# Substitutions in a minibinder against a Corynebacterium CBS domain protein

The target is a CBS domain-containing protein from Corynebacterium, and the sequence used may represent just one domain. Its site is built mostly from loops and short strands, mixing hydrophobic and charged side chains.

Target sequence: MTQTQNTIANFFKPKSSISPYSLLPDTVSMHMTDSYIALPEDITVGEALSTYAAEFAGLDDDTCVFLVDDEGYLTSDITLKELREYADRDAYMNTVGAPVKVFVKPEDPAAIRARQLIDGPLSELPVVRSGKLVGVLTDHISERILGRTKAAKKSKKSKGFFSPITAFFGAANN

Starting minibinder, 64 residues: DFFAELAQGPEGFERALRILKRYLKEYGIGDPRVEELFDEIWYSVKDKERRKALMQLVYENSDQ

A model of the two together, with the target as the first chain:
């Protein structure tokens, strides 16, 4: 697909038990993790904090909490810090989250999207297929993808501009 | 002519989505004009159904 469409069809029938990914473009789906936090959007802040307290235990404040509907459709997100600090515990999660404005697709080139994450303000990029959250790229995954191509990426990006979800949320705390 | 106020009624919302769809196809999700119109609609409509429809339009009409 991403190389030439005629050639890719023949590569989807591997003849060995070794991964066919050595013959395909290096995509986000080959690297993404399914270890992410997603909550129903139609519960209150108070219900989220009480019901999912165990899931939140031990997680960093900058953890993304993704908000999904009953089909898994991703509409918005909020950081765990912002959720814990939210004063109106009767507010519904779908009203307090920020809209998802930055997302990537499973078939996107891995190095391009890893660079996007490292160079951007977010700590995670949601991977979306047909509107549904199917994975995330993290800083650690992205560093591994780029470590084969960019050795100097760790000095500033891992702790500076790229940590603050709030910088991305600066307009979207609504 | 933008319709932040029009996003509140059924006719206004449908029109706003058509305008946003055109902007998405012509400029892409990262363009300031697209983001501004998206924000006007998003913050004018608070209900889950319209917000989901807005996100569906974005996902269906965004290459990146």
């Amino acid at each position: 697909m991403t190389q030439t469409q005629n050639t890719i069809a023949n590569f989807f029938k591997p003849k060995s038990s070794i991964s066919p990914y050595s013959l395909l473009p290096d995509t986000v789906s080959m690297h993404m993790t399914d270890s992410y936090i997603a909550l129903p959007e139609d519960i209150t802040v108070g219900e989220a904090l009480s019901t999912y307290a165990a899931e939140f235990a031990g997680l960093d404040d900058d953890t993304c909490v993704f908000l999904v509907d009953d089909e898994g459709y991703l509409t918005s997100d909020i950081t765990l810090k912002e959720l814990r600090e939210y004063a109106d515990r009767d507010a519904y999660m779908n009203t307090v989250g920020a809209p998802v404005k930055v997302f990537v697709k499973p078939e996107d080139p891995a190095a391009i999207r890893a660079r996007q994450l490292i160079d951007g303000p977010l700590s995670e990029l949601p991977v979306v297929r047909s509107g549904k959250l199917v994975g995330v790229l993290t800083d650690h995954i992205s560093e591994r993808i780029l470590g084969r191509t960019k050795a100097a990426k760790k000095s500033k990006k891992s702790k500076g501009f790229f940590s603050p979800i709030t910088a991305f949320f600066g307009a979207a705390n609504n | 002519d933008f319709f932040a106020e029009l996003a509140q009624g059924p006719e206004g919302f449908e029109r706003a989505l058509r305008i946003l769809k055109r902007y998405l196809k012509e400029y892409g999700i990262g363009d300031p004009r697209v983001e501004e119109l998206f924000d006007e609609i998003w913050y004018s409509v608070k209900d889950k159904e319209r917000r989901k429809a807005l996100m569906q339009l974005v996902y269906e009409n965004s290459d990146q």

All structures and outcomes here come from modelling and scoring the complex, not from measurement.

The binder initially docks through helix 3, near target Pro99 and Lys101, and helix 4, which runs from target Glu41 and Asp42 past Tyr73 to Phe103. Every substitution is made in the working design, the best binder so far.

## Lysine 46 to valine

Binder Lys46 sits in a loop and only grazes target Asn94 and Thr95. Valine is predicted to be harmless but brings no gain, so the starting design stays. It still brushes Asn94, and the position is probably too peripheral to matter much.

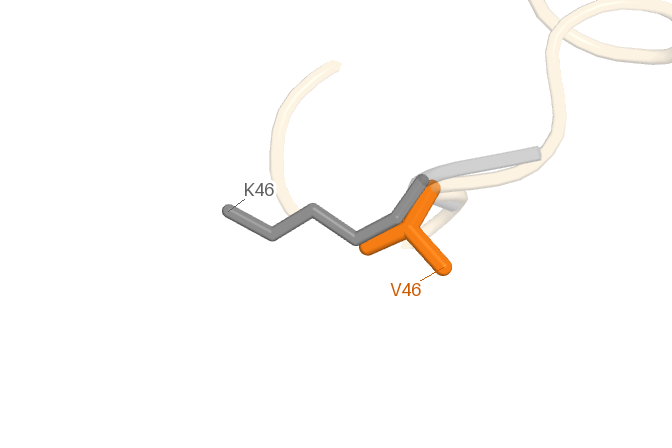
Lysine 46 to valine, with the old side chain gray and the new orange; target residues, blue in close-ups, are too distant to appear here. Dashes in these pictures mark polar contacts in a single prediction; the description keeps to bonds found in a majority of the models.

## Phenylalanine 38 to leucine

In helix 3, binder Phe38 rests against target Pro99 and Lys101. The leucine version outperforms it in silico and becomes the working design. Leu38 keeps only the Pro99 contact, and binder Gln56 eases away from target Tyr73. Lost contacts do not explain a gain, though the smaller side chain may fit more comfortably.

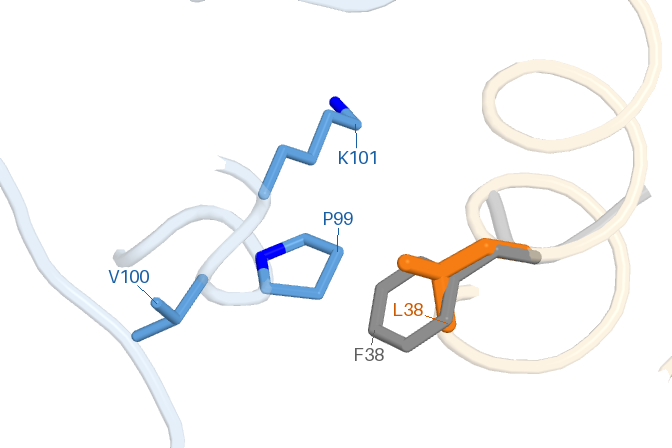
Phenylalanine 38 to leucine beside target Pro99, Val100 and Lys101, with the old binder superposed on the new pose.

## Lysine 52 to phenylalanine

Binder Lys52, in helix 4, forms salt bridges with target Asp69 and Glu71 and lies against Tyr73. The substitution is predicted to be very harmful and is dropped. No reliable docking emerges, probably because an aromatic ring cannot replace the positive charge facing those carboxylates.

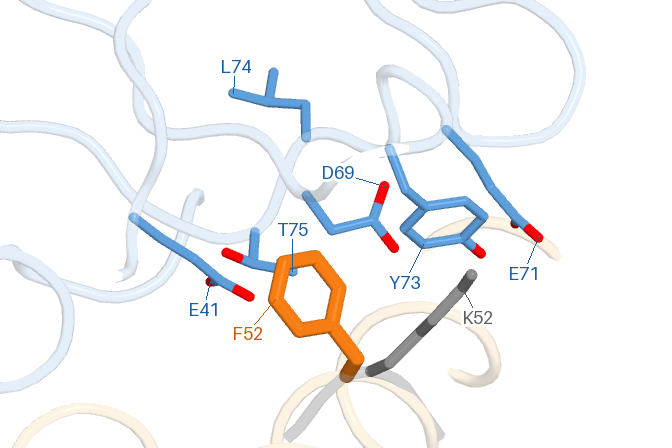
Lysine 52 to phenylalanine, overlaid on the earlier pose near target Asp69, Glu71 and Tyr73.

## Tyrosine 59 to phenylalanine

Farther along helix 4, binder Tyr59 touches target Tyr73, Phe103, Val128 and Gly131 and hydrogen-bonds to the Leu74 backbone. The two designs are about level by the score, and tyrosine stays. Phe59 loses that bond and the Tyr73 contact, but packs against target Leu74 and Val100 and gains a backbone hydrogen bond to Lys105. The ring seems to matter more than its hydroxyl.

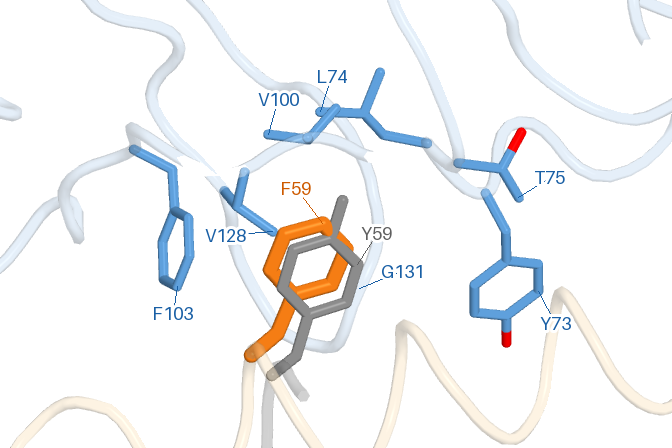
Tyrosine 59 to phenylalanine among target Tyr73, Leu74, Val100, Phe103 and Val128.

## Arginine 51 to lysine

Binder Arg51, also in helix 4, hydrogen-bonds to the backbone of target Asn94. Lysine is expected neither to help nor to hurt, and is not adopted here. It merely skims Asn94, suggesting that the bond is dispensable or offset by packing shifts elsewhere.

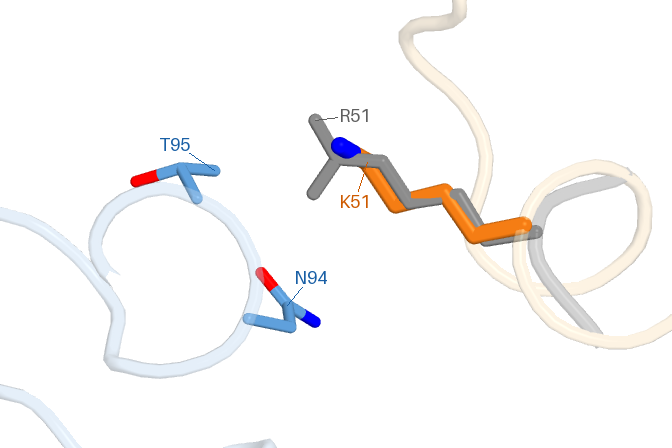
Arginine 51 to lysine beside target Asn94 and Thr95.

## Isoleucine 29 to leucine, arginine 51 to lysine, glutamine 56 to methionine

The binder's loop residue Ile29 grazes target Lys101 and Phe103, Arg51 bonds to target Asn94, and Gln56 in helix 4 scarcely reaches target Tyr73. The combination is superior by the score, and all three substitutions are carried forward.

Leu29 now settles against target Lys101 and Phe103, and Met56 against target Tyr73 and Gly131, while Lys51 gives up the hydrogen bond. Target Phe103 also trades binder Val58 for Gln64. Added hydrophobic packing is a plausible cause, since Lys51 alone changes little, but no single substitution can take the credit.

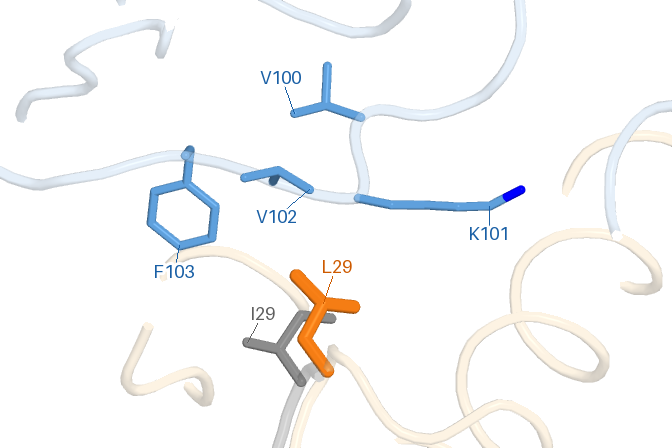
Isoleucine 29 to leucine beside target Lys101 and Phe103.

## Proline 32 to serine, glutamate 35 to lysine, glutamine 64 to asparagine

In binder helix 3, Pro32 has no lasting target contact and Glu35 leans on target Lys101. The terminal Gln64 touches target Phe103 and makes a backbone hydrogen bond to Arg113. Together the substitutions are predicted to be harmless, without displacing the working design. Ser32 stays free of the target, and Asn64 keeps the bond but loses Phe103. Lys35 still meets Lys101, so that contact may depend little on charge.

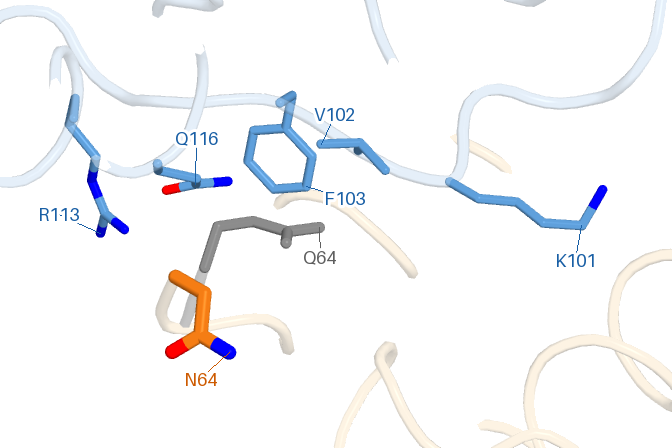
Glutamine 64 to asparagine near target Phe103, Arg113 and Gln116.

## Lysine 51 to aspartate

Binder Lys51 makes only glancing contact with target Asn94. Aspartate underperforms badly in silico and is discarded. With no dependable pose, contacts cannot explain why, but a negative charge may be repelled by the acidic target surface along helix 4. Aspartate also tends to destabilize helices.

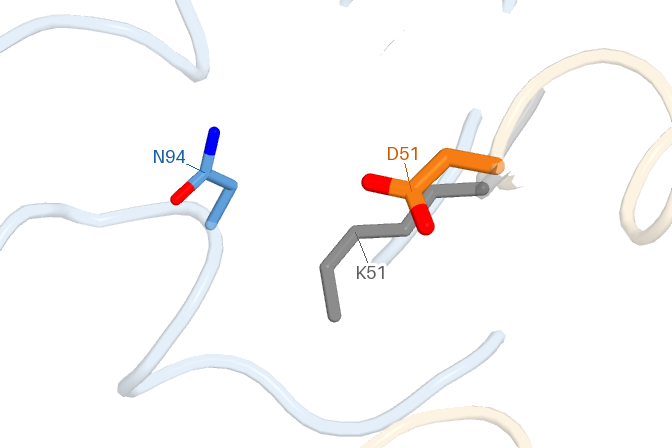
Lysine 51 to aspartate, superposed on the earlier pose beside target Asn94.

## Glutamine 64 to asparagine

Binder Gln64, which contacts target Phe103 and Arg113, now changes alone. The result is essentially a tie by the score, so glutamine remains. The shorter Asn64 only brushes that region, while binder Ser62 gains a backbone hydrogen bond to target Lys105. The tail appears able to rearrange at little cost.

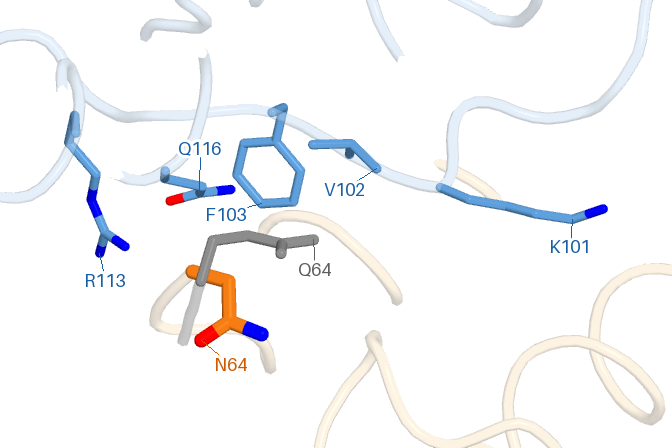
Glutamine 64 to asparagine with target Lys101, Phe103 and Arg113.

## Glutamate 35 to aspartate, aspartate 39 to proline, lysine 52 to glutamate

Binder Glu35 touches target Lys101, and binder Asp39 forms a salt bridge with it. Lys52 pairs with target Asp69 and Glu71. This set is expected to hurt severely and is not kept. The binder cannot be placed with confidence. Glu52 would face like charges, and Pro39 would remove a salt bridge and could distort helix 3, so either might be responsible.

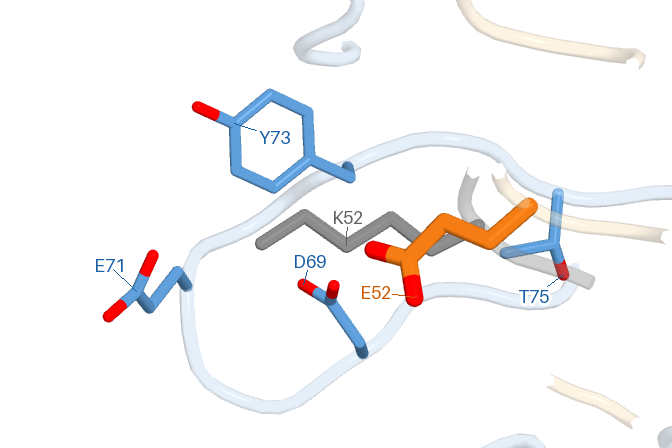
Lysine 52 to glutamate near target Asp69, Glu71 and Tyr73.

## Glutamate 35 to aspartate, tyrosine 43 to tryptophan, lysine 48 to arginine

Binder Glu35 meets target Lys101, while Tyr43 in the same helix lies on target Pro99 and hydrogen-bonds to the Gly97 backbone. Binder Lys48, in helix 4, pairs with target Asp42. Little changes in silico, and the working design stands. Asp35 retains its contact, Trp43 covers target Gly97 and Ala98, and Arg48 bridges to target Glu41 while touching Asn94. These conservative swaps seem to exchange comparable interactions.

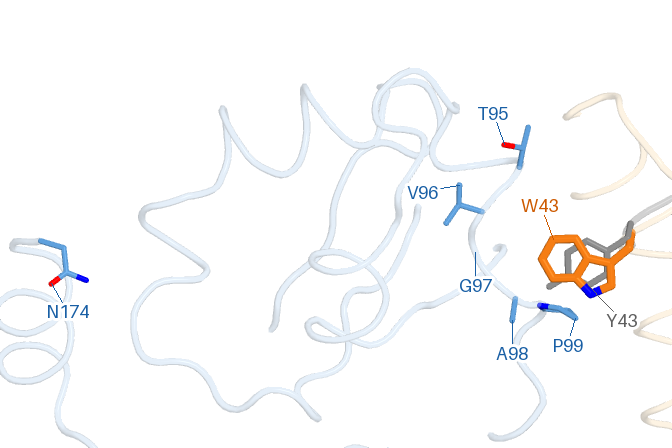
Tyrosine 43 to tryptophan beside target Gly97, Ala98 and Pro99.

## Tyrosine 43 to leucine, lysine 51 to glutamate, methionine 55 to threonine

Binder Tyr43 engages target Gly97 and Pro99, Lys51 skims target Asn94, and Met55 in helix 4 nestles against target Thr75, Pro99 and Val100. The design is far inferior by the score and is set aside, having no convincing pose. Possible causes include the lost tyrosine hydrogen bond, an acid at 51 and threonine's shorter reach, but their effects cannot be separated.

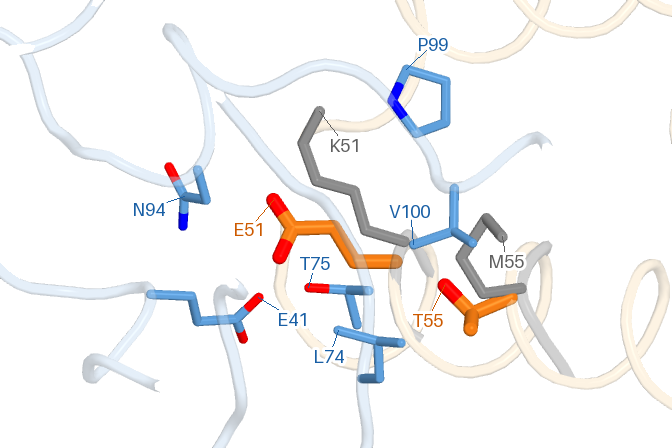
Methionine 55 to threonine and lysine 51 to glutamate, overlaid on the earlier pose near target Glu41, Thr75, Asn94 and Val100.

## Arginine 15 to leucine

Binder Arg15, in helix 2, makes no persistent contact with the target. Leucine is predicted to be neutral and is not taken up. It likewise stays off the interface, which probably explains the result, although binder Lys48 loses its salt bridge to target Asp42.

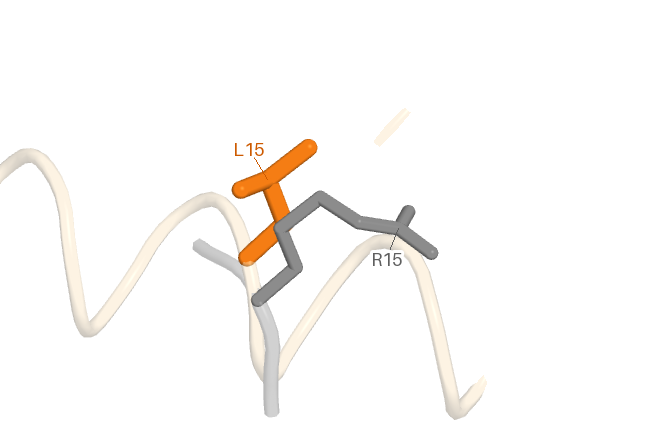
Arginine 15 to leucine, with no target residue near enough to show.

## Leucine 38 to glutamate, lysine 51 to proline, glutamine 64 to asparagine

Binder Leu38 sits on target Pro99, Lys51 grazes target Asn94, and Gln64 meets target Phe103 and Arg113. The combination is predicted to be strongly harmful and is rejected. Its docking is uncertain. A charge at the hydrophobic Pro99 contact and a proline within helix 4 are the likelier causes, since Asn64 alone is tolerated.

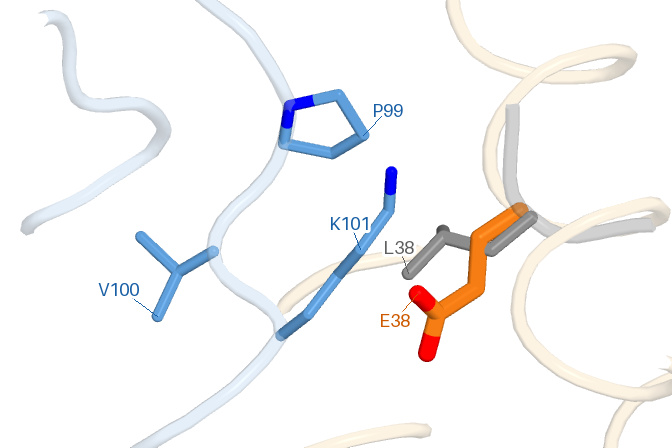
Leucine 38 to glutamate, placed on the earlier pose beside target Pro99, Val100 and Lys101.

## Glutamate 35 to arginine, aspartate 39 to isoleucine, lysine 52 to phenylalanine

Binder Glu35 and Asp39 engage target Lys101, while Lys52 bridges target Asp69 and Glu71. This design underperforms by a wide margin in silico, leaving the working design unchanged. No trustworthy complex results. Phe52 alone has a similar effect in an earlier design and may suffice, though removing the acids beside Lys101 could contribute.

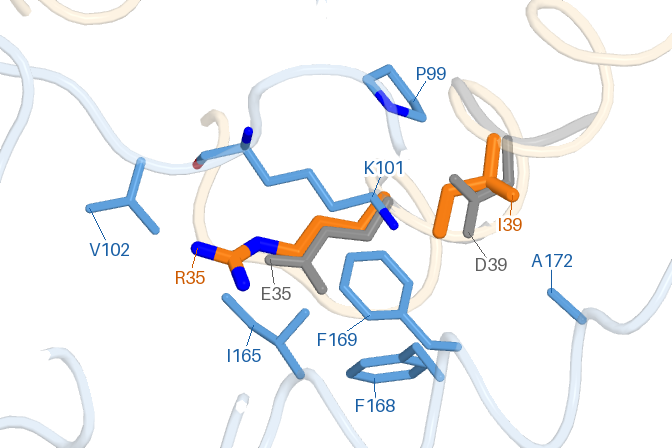
Aspartate 39 to isoleucine and glutamate 35 to arginine, overlaid on the earlier pose near target Pro99, Lys101, Phe168 and Phe169.

## Proline 32 to valine, lysine 51 to arginine, serine 62 to glutamine

Binder Pro32 has no stable partner on the target, Lys51 brushes target Asn94, and the loop residue Ser62 rests on target Phe103. These substitutions are expected to hurt greatly and are not retained. There is no credible pose whose contacts could explain the loss. Arginine at 51 and serine at 32 are tolerated in earlier designs, so crowding by Gln62 or an effect specific to Val32 is plausible.

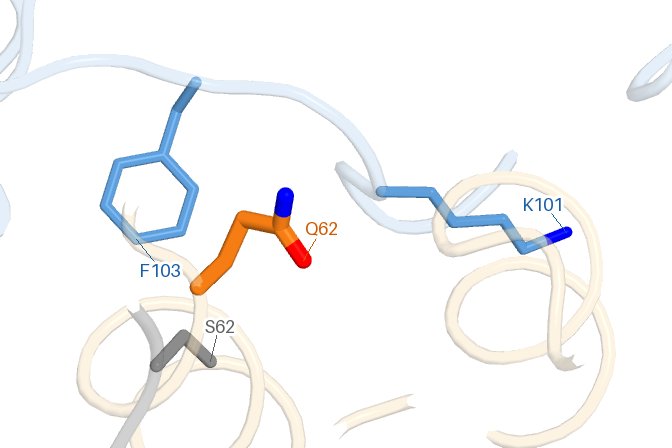
Serine 62 to glutamine, superposed on the earlier pose near target Lys101 and Phe103.

## What the predictions favor

The best design carries isoleucine 29 to leucine, phenylalanine 38 to leucine, arginine 51 to lysine and glutamine 56 to methionine. It is far superior to the start by the score, and its interface is predicted with confidence.

Final sequence: DFFAELAQGPEGFERALRILKRYLKEYGLGDPRVEELLDEIWYSVKDKERKKALMMLVYENSDQ

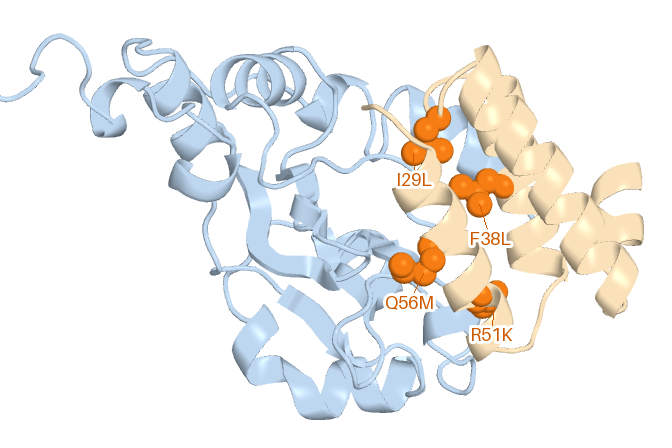
The final complex, with the target pale blue, the binder pale orange and side chains that differ from the start as orange spheres.

The predictions favor a hydrophobic binder face flanked by complementary charges. Binder Leu38, Trp42, Tyr43 and Met55 gather around target Pro99, with leucine preferred to phenylalanine at 38. An aromatic ring at binder position 59 covers target Phe103 and Val128, with or without a hydroxyl. Binder Leu29 and Met56, introduced together, add nonpolar packing against target Phe103 and Tyr73, respectively.

Among the charges, the best-supported choice is binder Lys52 opposite target Asp69 and Glu71. Binder Asp39 pairs with target Lys101 but is never tested alone, and the salt bridge from binder Lys48 appears expendable. Binder positions 15, 35, 46 and 64 tolerate some variation.

The models disfavor losing the lysine at 52 or placing an acid at 51, even though that position hardly touches the target. On the weaker evidence of combined substitutions, they also discourage prolines inside the contact helices, a charge at 38, a short polar residue at 55 and extra bulk at 62.